An aspartate, flanked by a histidine and a lysine along one face of a β-strand, was the landmark of this site on the ABM domain-containing protein from Acinetobacter nectaris. The binder was an 87-residue minibinder. All structures and binding changes described here were computed predictions, not observations.

Target: MINIIATIAFDQSEIQRAQEKLQRMLLPSRAEKGNIQYLLYQDQTEKGCFVFYEIWENLNAFEQHKESSHFCQLIEYVNEHAKHVDIKQLSSLDV

Starting binder: MKLKKFRLKLREFQGEFVRVYARKDGDNTIVRFMMRSEEMAKKLKKFLEEFLKEKDAKDGKVKLKKKDGFFIIEMKAKMRMSDFLLF

This is the structural model for those sequences.
Amino acid sequence: MINIIATIAFDQSEIQRAQEKLQRMLLPSRAEKGNIQYLLYQDQTEKGCFVFYEIWENLNAFEQHKESSHFCQLIEYVNEHAKHVDIKQLSSLDV
Amino acid sequence: MKLKKFRLKLREFQGEFVRVYARKDGDNTIVRFMMRSEEMAKKLKKFLEEFLKEKDAKDGKVKLKKKDGFFIIEMKAKMRMSDFLLF
Repeated sequence: MINIIATIAFDQSEIQRAQEKLQRMLLPSRAEKGNIQYLLYQDQTEKGCFVFYEIWENLNAFEQHKESSHFCQLIEYVNEHAKHVDIKQLSSLDV
Repeated sequence: MKLKKFRLKLREFQGEFVRVYARKDGDNTIVRFMMRSEEMAKKLKKFLEEFLKEKDAKDGKVKLKKKDGFFIIEMKAKMRMSDFLLF
């Protein structure tokens, strides 16, 4: 399983539009083959900071997600408007 | 090099990345790839340097540094953050 935390930061002036663009990822990504989890969070104090929590069945499923039209549309918005992006792969410690 | 071809080549390293960070710095993008394998980090550095030469991006830089048991490839170039996003 591939576990991802993706953090995307925006200026305060971008928050509402960013939230709308990021929320549009949820249903299409959850419908993809090999998606196990796809969640979006907003930091409670840094409102321009958004976090995706993603679980993909395997690396191929995650790579196919990055070929999707919804992913490609989001990364164009992120490139133009985000201050920074931080993508971490996590090891599960679940028992 | 077309963006799709660059992304496909970069994805050959996807299994090695424990963290990818990218931000804007004026007209440049700064990206950092964090990896555990020195061998794969050296291959990535060479790939990125060759890519910059092919694009004639003479102001582009690629650095490799070691930190806390990880290898970090840092690239600064006039490119879009979207060229490196792997999430």

The binder's first strand paired with target residues K83 to Q89, which included that aspartate, D86. Its first helix reached target K66 and E67, while its C-terminal end lay near target F71, N79 and V85.

## Design 1

V18L+R19S+L85I was predicted to hold the target more weakly than the starting binder did. Binder position 18 lost its backbone hydrogen bond to target Q89, and serine could not keep arginine's salt bridge to target D86. Binder I85 added contact with target I75, but the combination was dropped.

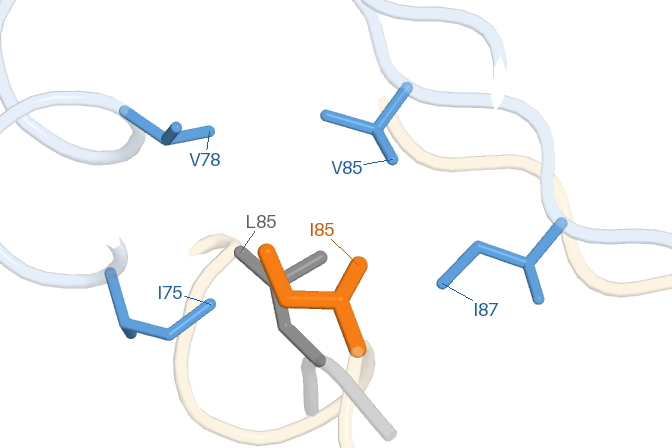
L85I near target I75, V78, V85 and I87, with the old side chain gray, the new one orange and target residues blue. These views use one predicted model apiece and draw its polar contacts as dashes; only those that persist from model to model count as bonds in the text.

## Design 2

V18L+A22I+R23E was a probable improvement in predicted binding and became the current lead. These strand positions kept their backbone bonds to target Q89 and V85 and their contact with target H84, respectively. Isoleucine favors strands more than alanine does, which may have helped, but no mutation could be credited alone.

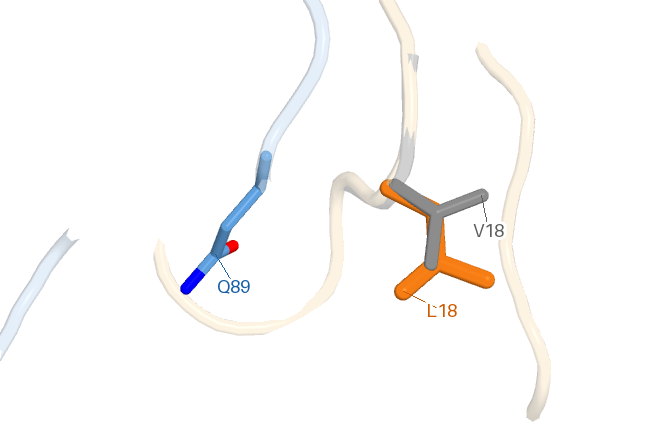
V18L beside target Q89.

## Design 3

V20I raised predicted affinity and joined the current lead. The backbone bond to target I87 remained, while binder M81 gained contact with target A82, and binder L86 with target C72. A slightly larger, still β-branched side chain may have seated the binder better.

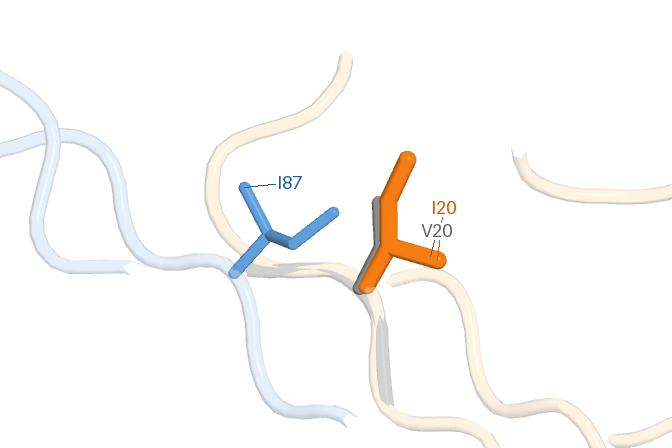
V20I beside target I87.

## Design 4

For R80Q+S82M+L86F, the computed verdict was an impaired binder. In the binder's C-terminal region, Q80 traded salt bridges with target E76 and E80 for a hydrogen bond to target N79, and M82 added contact with target I75. Binder F86 left target F71, C72 and I75 for K66. Lost charge pairing or lost hydrophobic contact could each have mattered.

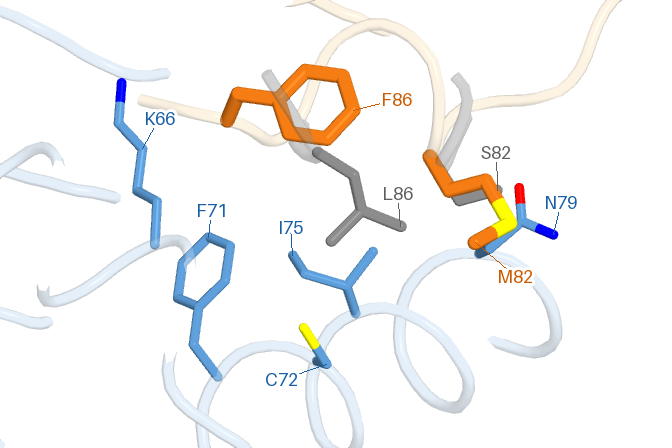
L86F and S82M with target K66, F71, C72, I75 and N79.

## Design 5

Checked in silico, R11G looked like a large downgrade. Glycine removed the first helix's salt bridge to target E67 and only grazed target E63. Binder L86 also lost its hydrophobic contacts. Arginine probably anchored this helix, which flexible glycine may also have destabilized.

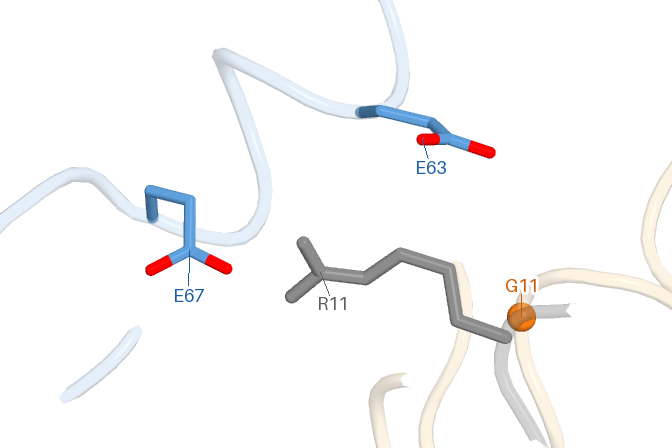
R11G with target E63 and E67.

## Design 6

With L18E+L85W+F87W, predicted affinity was far below the current lead's. Binder E18 kept the backbone bond to target Q89. Binder W87 exchanged a backbone bond to target K66 for contact with target F71, I75, V85 and I87, but binder W85 lost its hold on I75 and V85. The tryptophans may have been too bulky together.

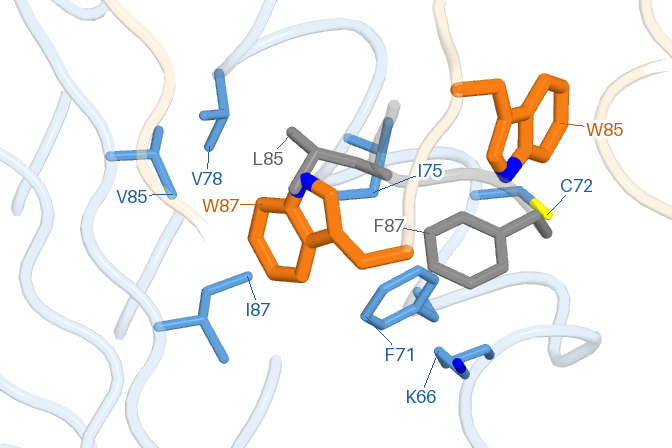
L85W and F87W among target K66, F71, C72, I75, V78, V85 and I87.

## Design 7

With R19S alone, the target was expected to be held far more weakly. Serine still touched target K88 but lost the salt bridge to target D86. That bridge apparently outweighed any repulsion between arginine and the nearby lysine.

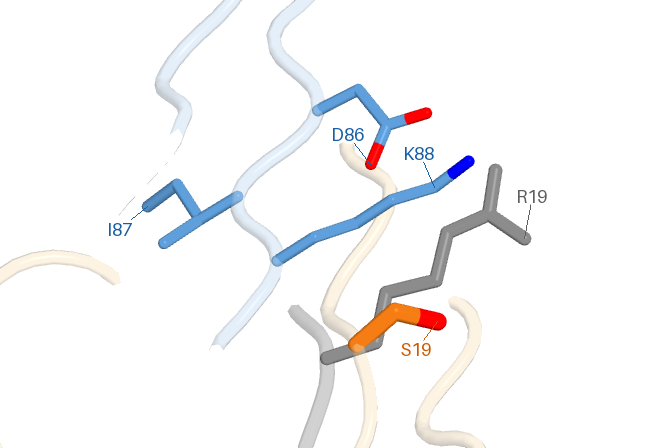
R19S with target D86, I87 and K88.

## Design 8

R19Y was a probable large impairment in modelled binding. Tyrosine hydrogen-bonded to target D86 and lay against both D86 and K88. Together with the serine result, this suggested that the aspartate needed a positive partner, for which a neutral hydrogen bond was a poor substitute.

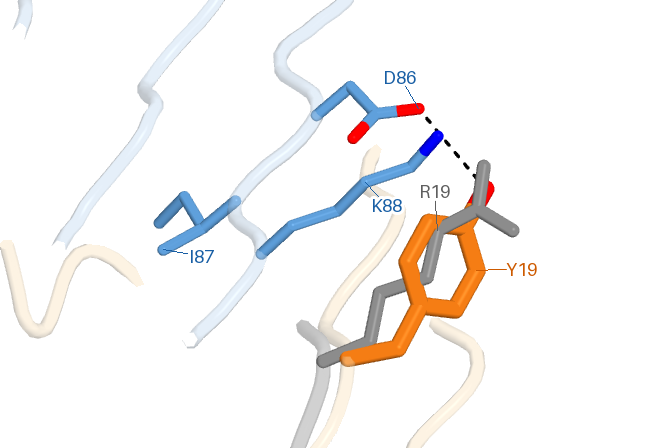
R19Y with target D86, I87 and K88.

## Design 9

L85I alone sharply lowered predicted affinity. In the binder's third helix, isoleucine kept contact with target I75 but exchanged target V85 for V78. Binder K24 and M81 lost target A82, and binder L86 lost target C72. Branching nearer the backbone may have spoiled the fit despite unchanged size.

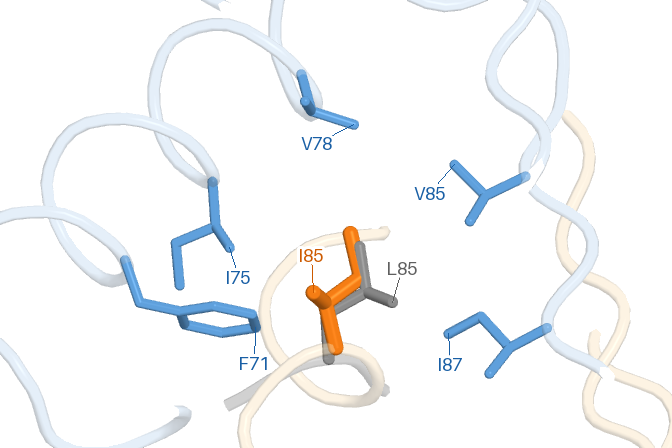
L85I among target F71, I75, V78, V85 and I87.

## Design 10

The computed verdict on F17I+R19S+Y21K was a greatly impaired binder. Binder loop position 17 lost its backbone bond to target Q89, and the bridge to target D86 vanished again. Binder K21 gave up target H84 and put positive charge near target K88. Since R19S was damaging alone, the other mutations' roles remained unclear.

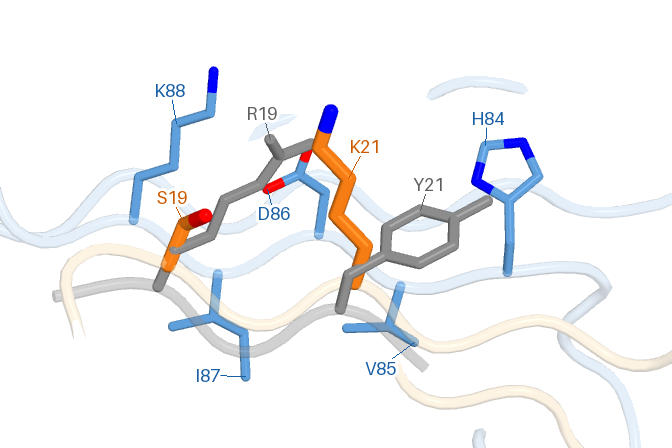
Y21K and R19S along target H84, V85, D86, I87 and K88.

## Design 11

In the model, I20Q looked like a major downgrade. The backbone bond to target I87 survived, but binder K24 lost target A82, and binder M81 lost target A82 and H84. Valine, isoleucine and glutamine all made that backbone bond, so their differences probably came from side-chain fit, with a hydrophobic, strand-favoring residue preferred.

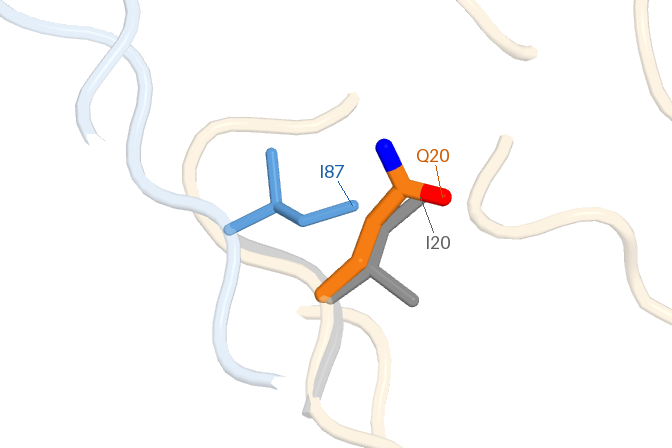
I20Q beside target I87.

## Design 12

The Y21F+S82T+F87V variant's computed affinity was much lower than the current lead's. Binder F21 still rested against target H84 and D86, and binder V87 kept the backbone bond to target K66. Binder T82 gained target I75 but lost its backbone bond to target N79. These contacts did not settle which mutation cost most.

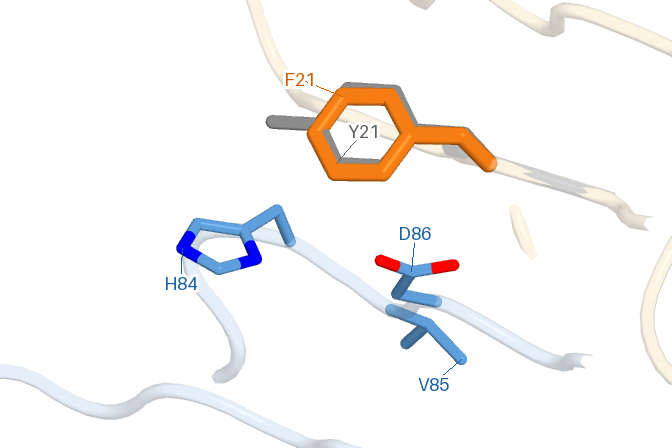
Y21F with target H84, V85 and D86.

## Design 13

R11G+M79V+L85I was predicted to hold the target far less tightly. The bridge to target E67 disappeared, and binder I85 again shifted from target V85 to V78. Binder loop position 79 had no lasting target contact before or after. R11G and L85I had each been costly alone, so little was learned about M79V.

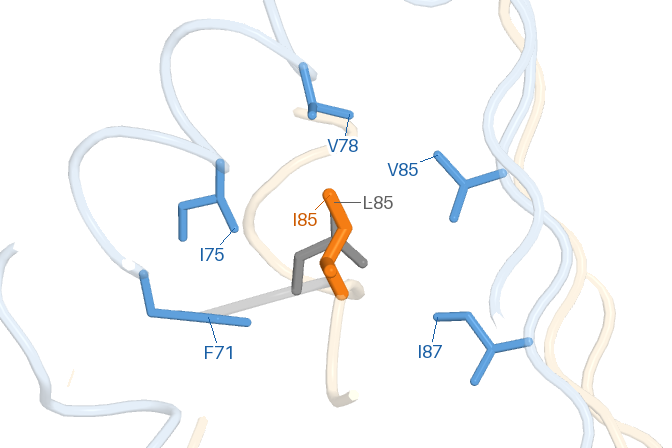
L85I with target F71, I75, V78, V85 and I87.

## Design 14

G15E+F17I+M40A was a likely severe setback for predicted binding. Binder helix position 15 lost a faint contact with target L59, I17 kept its backbone bond to target Q89, and position 40, in the second helix, stayed off the interface. Binder Q14 swapped its hydrogen bond to target K66 for one to Q89. The contacts did not readily explain so large a drop.

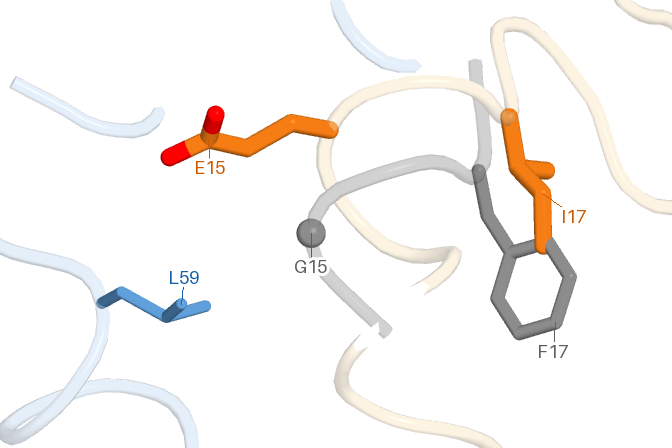
F17I and G15E near target L59.

## Design 15

L86V greatly lowered modelled affinity. The binder's terminal loop lost leucine's contacts with target F71, C72 and I75, and valine took over the backbone bond to target K66 from binder F87. Phenylalanine had also left this patch in design 4, suggesting that shape mattered as well as hydrophobicity.

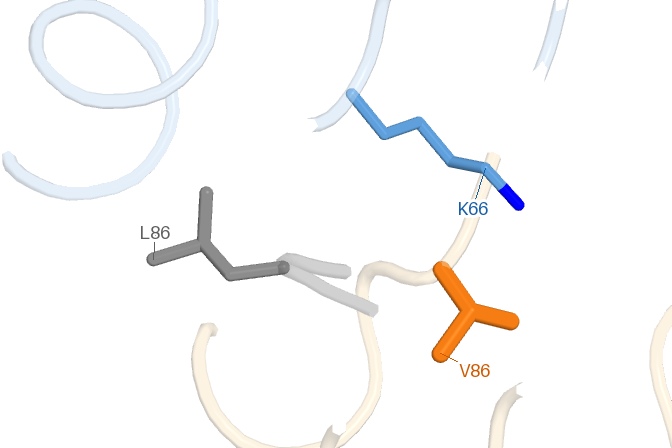
L86V near target K66, with the old binder laid onto the new pose.

## Design 16

For L85F, the prediction was a much poorer binder. Phenylalanine retained target I75 and V85 and added V78, yet the contacts of binder K24 and M81 with target A82, and of binder L86 with target C72, disappeared. As with isoleucine and tryptophan, a different shape may have displaced its neighbors, although similar losses accompanied unrelated mutations.

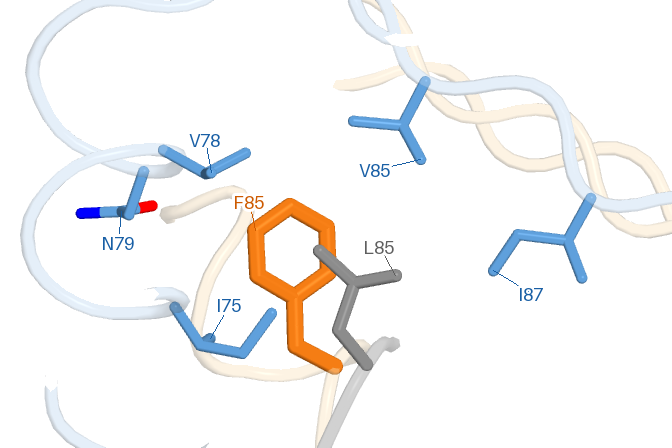
L85F among target I75, V78, N79, V85 and I87.

## Design 17

Checked computationally, S82T looked like a downgrade. Threonine added contact with target I75 but lost the third helix's backbone bond from this position to target N79, as in design 12. The extra methyl group may have nudged the helix out of place.

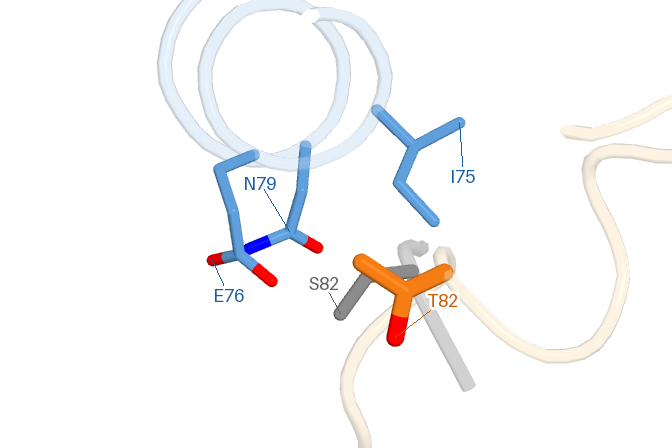
S82T with target I75, E76 and N79.

## What the target wanted

The best design overall was design 3, carrying V18L+V20I+A22I+R23E. It was predicted to bind far better than the start, with a confidently modelled interface.

Final binder: MKLKKFRLKLREFQGEFLRIYIEKDGDNTIVRFMMRSEEMAKKLKKFLEEFLKEKDAKDGKVKLKKKDGFFIIEMKAKMRMSDFLLF

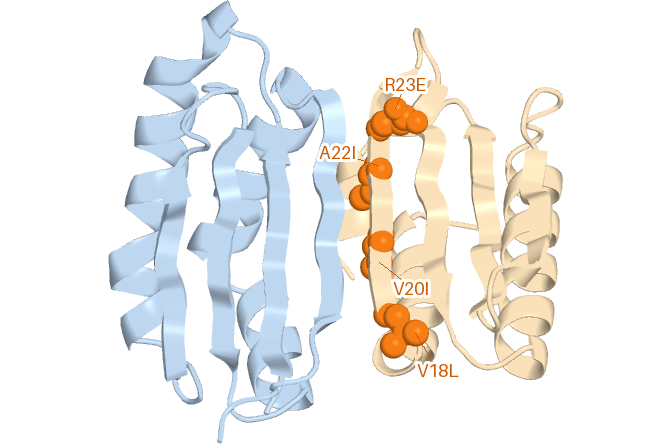
The final complex, with the target pale blue, the binder pale orange and side chains that differ from the start as orange spheres.

The predictions favored backbone pairing of binder positions 18, 20, 22 and 24 with target Q89, I87, V85 and K83. Isoleucine was preferred at binder position 20, while L18, I22 and E23 were supported only as a group. They also favored positive side chains facing the target's acids: binder R19 against D86, R11 against E67 and, less certainly, R80 against E76 and E80.

At the binder's C-terminal end, the predictions favored a small serine at 82 beside target N79, leucine at 85 against target I75 and V85, and leucine at 86 against target F71, C72 and I75. They argued against removing the charges at binder positions 11 and 19, putting polar glutamine at 20, or replacing either terminal leucine with a β-branched or aromatic residue, even one that touched more of the target.